Interviewer: What chemical problem does this site on a bacterial four helix bundle protein pose?

Designer: Its helices mix acidic, basic and hydrophobic side chains beside a polar loop, so a binder must match charges and compensate for the water it displaces. Every structure and binding effect here is a computational prediction, not a measurement.

Interviewer: The target is: MEENFQFDFEKLKVYQFALDLIDEIFEIYKKLPREYKYSLGDNLLRASLSIANNLAEGSGKRSRIERGRYYRTSSDSTRECISIFNVLKRQKLLEEEKYTELRRDGREITSMIRGLIDSL

The starting antibody Fv, numbered sequentially along each chain, is: VH: QVQLQESGPGLVKPSQTLSLTCSFSGFSLSTSASTVGWIRQPSGKGLEWLAHINFNDDKYYNPSLKSRLTISKDTSKNQVSLKITSVTAADTAVYFCAHDSQVPSNPWYWGQGTLVTVSS VL: DIQMTQSTSSLSASVGDRVTITCRASQSVNDSVNWYQQKPGKAVKLLIYYYSNLQSGVPSRFSGSGSGTDYTLTISSLQQEDFATYFCQQYLSRRWTFGQGTKLEIK

The predicted pose of the binder on its target:
């Protein structure tokens, strides 16, 4: 590629969707009250970055078994984000419409990861 | 190889329900990370996305048409169906179904389209 | 909802010309953009996926670029068979939206 070099994982739709979810999570993080930001907020950011990072690392593995392990870790991190969204909603730090969208996003990401694993 | 074929009534009277079927091969909506969507094109006009459904049964609808649309799948028959209620002349178009793979190595395939005319 | 706008509905060009077709999104789409070609009576054909990746079997004279809200399809040396309508599409919101199309005509 002459002008727009991309790593292989960057072309994965699930990686692109993971980055989009991280963007949404940054917006949530910016709005969190200070007493939640450096606990729940930091945990949410860490979990969300783990989604993308495990997809990237898994794509670099030669073994199908190792790739699958990283991809499953990415799926697990997605579920961790959903759990944190549940906590935020219960604390009234996440509006119902946004919460519903985020849960749909998480389900789609886990579905895409399952499809990626099945294609190995 | 992925193939999609639309089928529909050809002619529908105003106020009736338009029913469309997409029959496909080369992928499965029960075991693959795939999405099938419906797009229409009125004569001499652009493409309008209507709805899509993935293997996880997540359904997405064009908000401007949502109240009139129902998408469903029959994975045992490799079919996706779309219903549009209360049709008018504005629903006259060529209707396409399209497959989107969740893996970038097998992207977006479209059917040939089927013309539906809404006329008395 | 994210709107995709192709401000030019029709473009005239000659064989051998370099042609650029633009698409603007109403908000950032994070490069989740495809380009399609449609000829009258023919199926829609994918040209470019994820803003810049050339689909297998598409001639190398086609290229895509852009970022944020502004994306372009370029044909480096127009051929007779390239006269068609070109659509952009975004898929970031999982609610696919298409540009209105740009018809490329023989001058």

Is heavy-chain P104R predicted to bind more strongly?

Designer: No, it appears weaker. In CDR-H3, proline rests against target Lys11 and Leu12, while arginine cannot be placed reliably. Lost packing may be the cost.

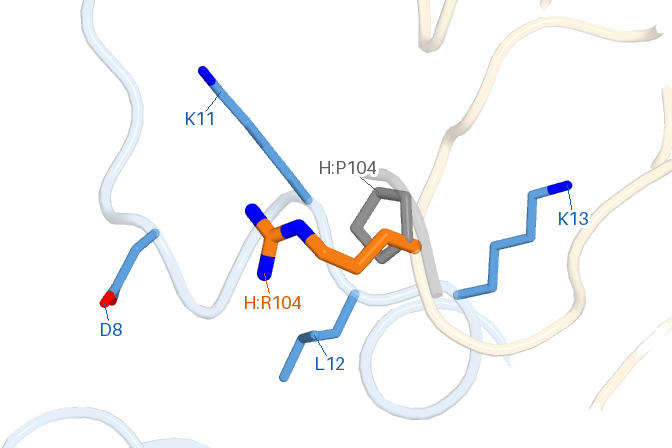
Heavy-chain P104R near target Lys11 and Leu12, with the old side chain gray, the new orange and target residues blue. In every panel, a dashed line is a polar contact in that particular model; the description keeps to bonds found in a majority of the models.

Interviewer: Is light-chain S52L expected to increase affinity?

Designer: No change is expected. This CDR-L2 serine touches target Asn4 and hydrogen-bonds to Gln6. Leucine packs against Gln6 instead, perhaps an even trade.

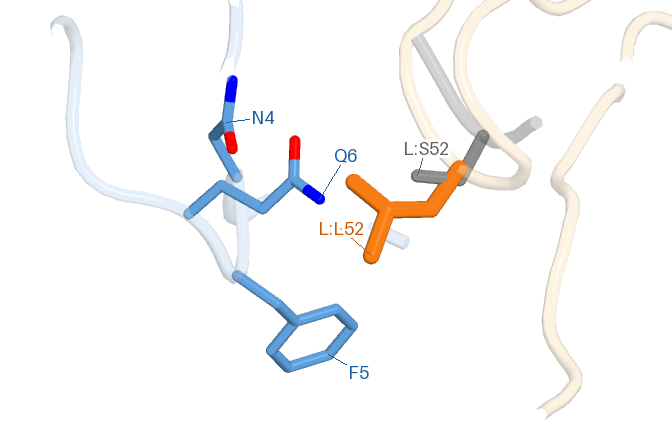
Light-chain S52L near target Asn4 and Gln6.

Interviewer: True or false: light-chain S52D would outperform the running best.

Designer: False, it is predicted to fall far behind. Serine's contacts give way to an uncertain pose. Since leucine is tolerated, I suspect the charge matters more than losing the hydroxyl.

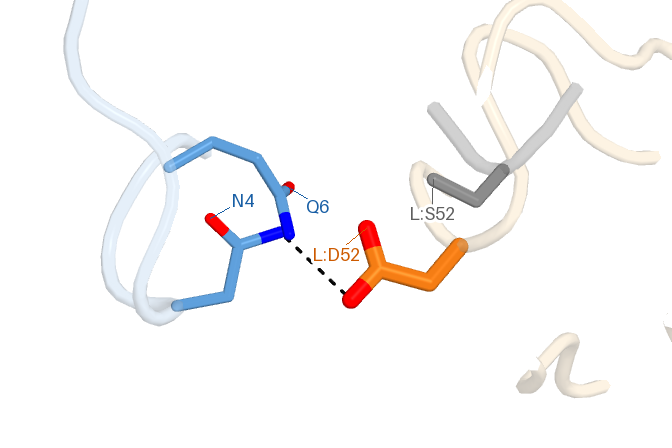
Light-chain S52D near target Asn4 and Gln6.

Interviewer: Is light-chain N53I predicted to bind more tightly?

Designer: No, it appears weaker. Isoleucine still touches target Gln6 and Lys11 but cannot make asparagine's hydrogen bond to Gln6. Light-chain Tyr91 also loses its bond to target Gln16, so lost polar contacts are plausibly responsible.

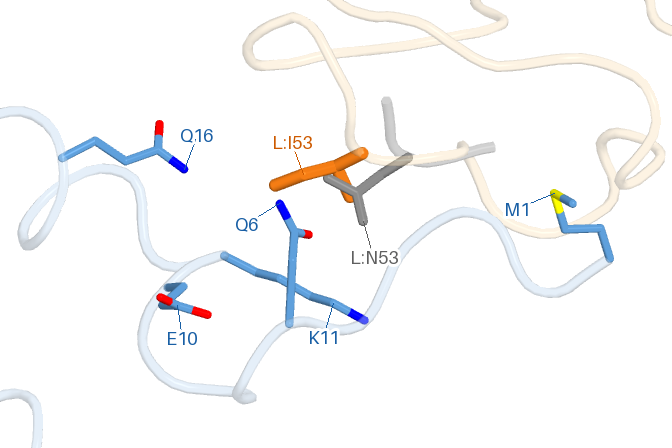
Light-chain N53I near target Gln6, Lys11 and Gln16.

Interviewer: Should light-chain R94Y raise affinity?

Designer: No, a decrease is expected. This CDR-L3 arginine lies against target Phe17 and forms salt bridges with Asp105 and Glu108. Tyrosine's placement is unclear, but a neutral ring cannot supply those bridges.

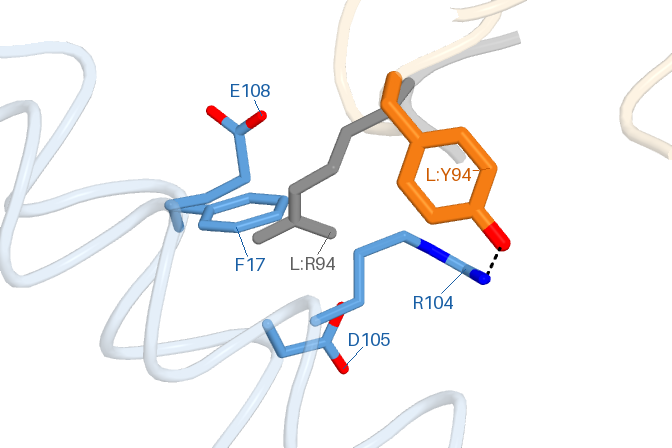
Light-chain R94Y near target Phe17, Asp105 and Glu108.

Interviewer: Would light-chain N53V beat the running best?

Designer: No, it is predicted to underperform. Valine has no dependable pose, but like isoleucine it lacks the amide that bonds to target Gln6, suggesting that bond matters.

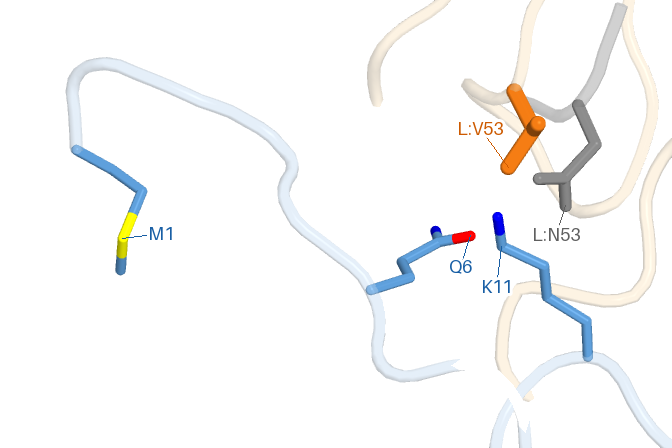
Light-chain N53V near target Gln6 and Lys11.

Interviewer: Is light-chain Y91K predicted to bind more strongly?

Designer: No, it appears much weaker. The CDR-L3 tyrosine leans on target Lys13 and hydrogen-bonds to Gln16. Lysine's position is unresolved, though it might bring like charges together.

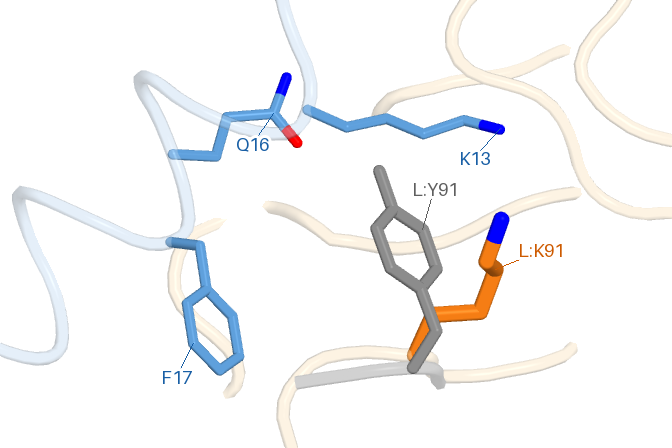
Light-chain Y91K near target Lys13 and Gln16.

Interviewer: Is light-chain S93N expected to increase affinity?

Designer: Yes, an increase is expected, and this design becomes the running best. Serine has no steady contact, while asparagine grazes target Asp20 and light-chain Leu92 loses its packing there. These contacts do not really explain the gain.

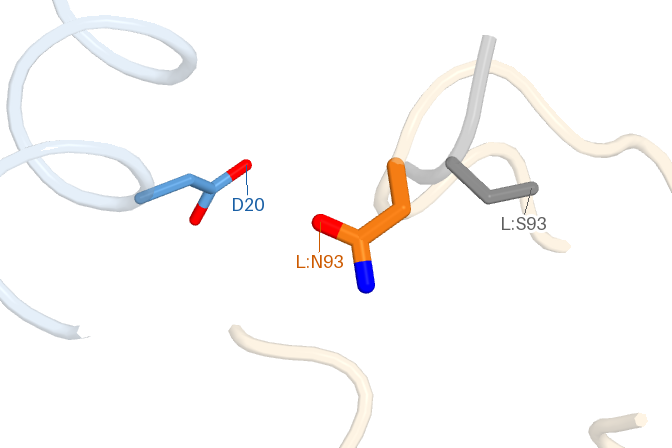
Light-chain S93N near target Asp20.

Interviewer: True or false: adding light-chain Y51N would outperform that design.

Designer: False, it is predicted to underperform. Tyrosine only brushes target Gln6, and asparagine makes no lasting contact. The ring may support CDR-L2, but the contacts say little.

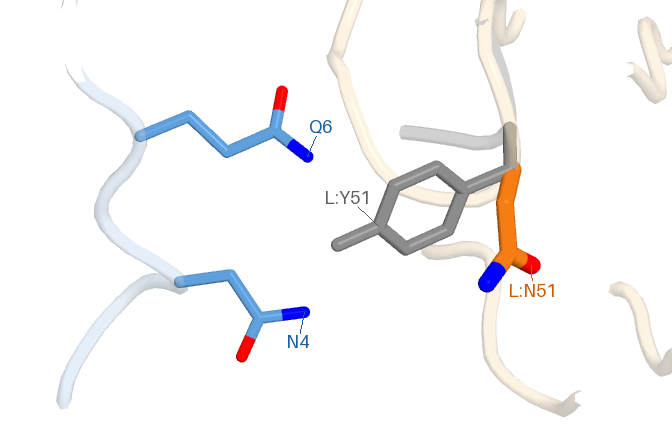
Light-chain Y51N near target Asn4 and Gln6.

Interviewer: Is light-chain S32Q predicted to strengthen binding?

Designer: Yes, it appears much stronger, and the change is kept. In CDR-L1, serine scarcely reaches target Gln16, whereas the longer glutamine hydrogen-bonds to Asp20. Light-chain Tyr50 and Tyr91 also gain packing on target Glu10 and Phe17, respectively. The extra reach probably helps seat this region.

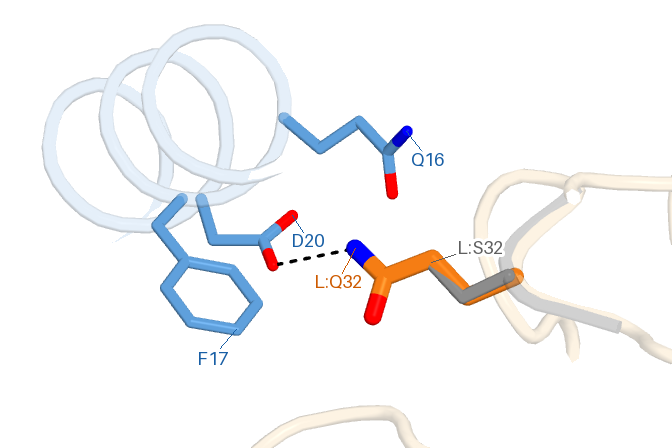
Light-chain S32Q near target Gln16, Phe17 and Asp20.

Interviewer: Should light-chain Y50T raise affinity?

Designer: No, a large decrease is expected. Tyrosine spans target Gln6, Glu10 and Gln16. Threonine offers just a hydrogen bond to Gln16, and light-chain Ser52 loses its bond to target Gln6. The new bond apparently cannot replace the ring's broad coverage.

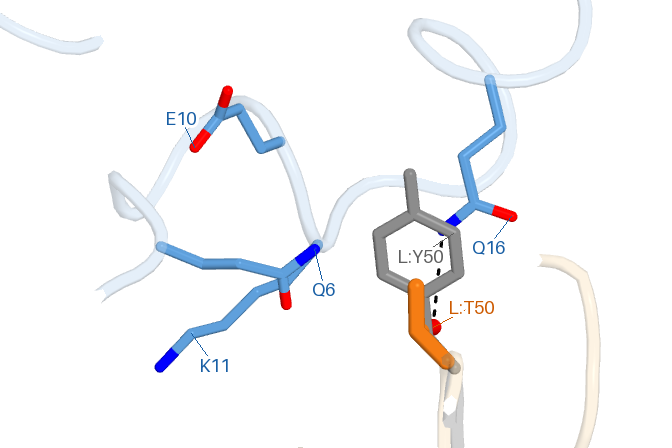
Light-chain Y50T near target Gln6, Glu10 and Gln16.

Interviewer: True or false: heavy-chain F55V would outperform the running best.

Designer: True, by prediction, so it carries forward. The CDR-H2 phenylalanine presses against target Ser111, which valine only skims, and light-chain Arg94 gains packing on target Asp105. Less bulk may let neighboring contacts settle.

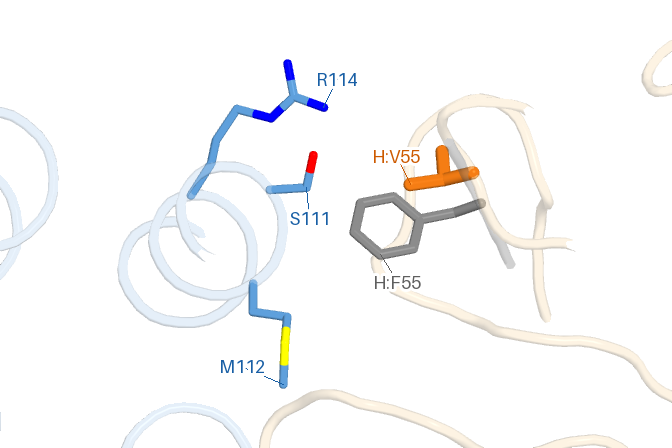
Heavy-chain F55V near target Ser111, Met112 and Arg114.

Interviewer: Is heavy-chain Q102S predicted to bind more strongly?

Designer: No, it appears comparable, so glutamine stays. Both residues pack against target Met112, suggesting this CDR-H3 contact needs no long side chain.

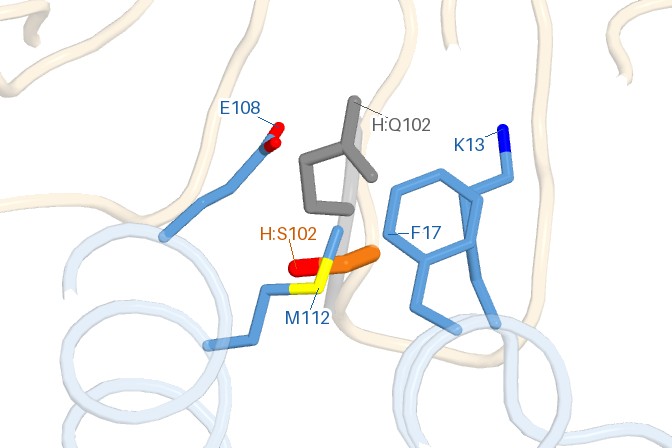
Heavy-chain Q102S near target Glu108 and Met112.

Interviewer: Is heavy-chain D58W expected to increase affinity?

Designer: No, a steep drop is expected. The CDR-H2 aspartate touches target Arg104 and forms a salt bridge with Arg107. Tryptophan lies against target Arg107 and Glu108 without that bridge, while heavy-chain Asn56 and Tyr60 and light-chain Arg94 lose packing. Lost charge and added bulk probably both hurt.

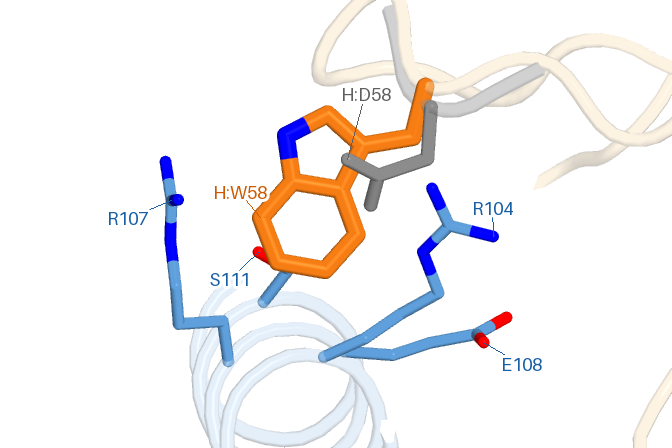
Heavy-chain D58W near target Arg107 and Glu108, with the old binder laid onto the new pose.

Interviewer: Would heavy-chain N106D beat the running best?

Designer: No, a tie is predicted, and asparagine stays. Neither residue holds a target contact, so the charge presumably has no partner.

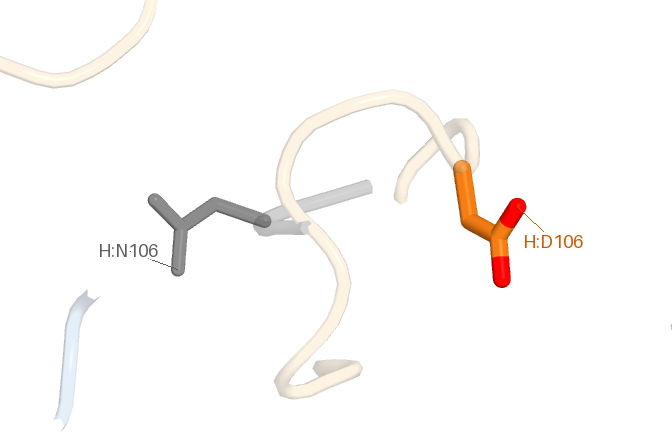
Heavy-chain N106D, with the old binder laid onto the new pose and no target residue close enough to draw.

Interviewer: Is heavy-chain P104R predicted to strengthen the current running best?

Designer: No, here it appears comparable and is not kept. Proline now only grazes target Leu12, and arginine makes no steady contact. There may be less packing to lose than in the starting design.

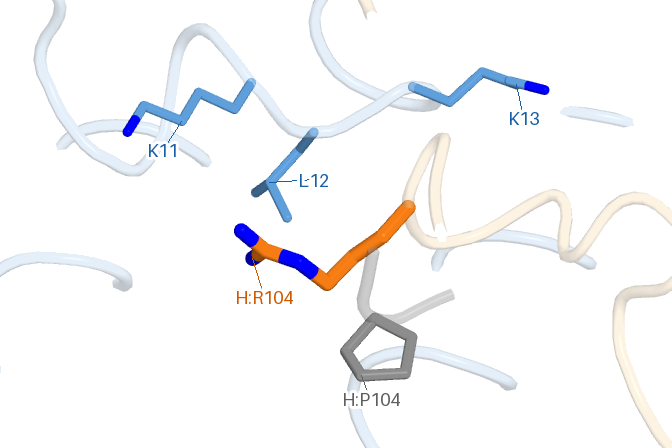
Heavy-chain P104R near target Lys11 and Leu12, with the old binder laid onto the new pose.

Interviewer: Should heavy-chain V103D raise affinity?

Designer: No change is expected, so valine stays. Aspartate gives up valine's contact with target Gly115, while heavy-chain Asn54 gains a hydrogen bond to target Glu108, possibly compensating.

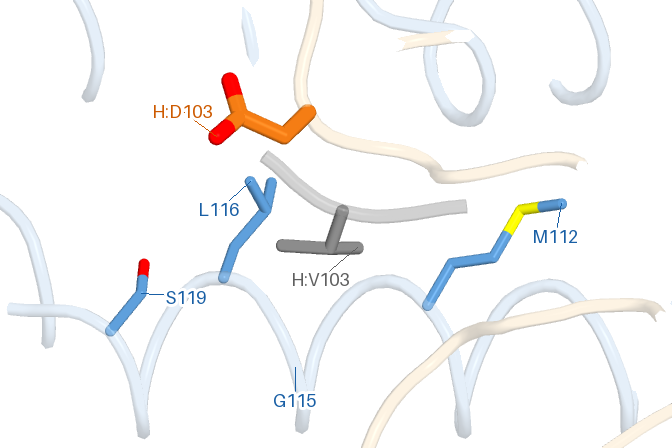
Heavy-chain V103D near target Met112 and Gly115.

Interviewer: Which design comes out best overall?

Designer: The one with light-chain S32Q+S93N and heavy-chain F55V. Its interface is confidently modelled, and it is predicted to bind far better than the start: VH: QVQLQESGPGLVKPSQTLSLTCSFSGFSLSTSASTVGWIRQPSGKGLEWLAHINVNDDKYYNPSLKSRLTISKDTSKNQVSLKITSVTAADTAVYFCAHDSQVPSNPWYWGQGTLVTVSS VL: DIQMTQSTSSLSASVGDRVTITCRASQSVNDQVNWYQQKPGKAVKLLIYYYSNLQSGVPSRFSGSGSGTDYTLTISSLQQEDFATYFCQQYLNRRWTFGQGTKLEIK

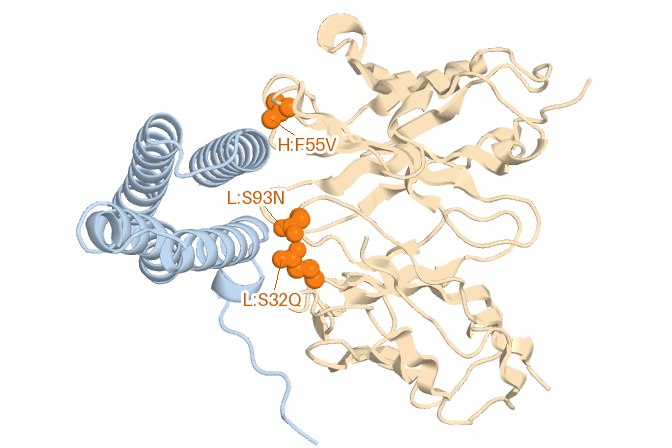
The final complex, with the target pale blue, the binder pale orange and the changed side chains as orange spheres.

Interviewer: What does this target want from a binder?

Designer: The predictions favor matched charges: light-chain Arg94 against target Asp105 and Glu108, and heavy-chain Asp58 against target Arg107. Heavy-chain Asp100 also pairs with target Lys13, though no change tests it.

On the light chain, they favor tyrosines at 50 and 91 around target Gln16, and amides at 32 and 53 that reach target Asp20 and Gln6, respectively. Light-chain Tyr51 and Asn93 and the smaller heavy-chain Val55 are also preferred, for less certain reasons.

They argue against aspartate at light-chain 52, branched hydrophobic residues at 53 and lysine at 91, and against trading the tested salt bridges for aromatic bulk.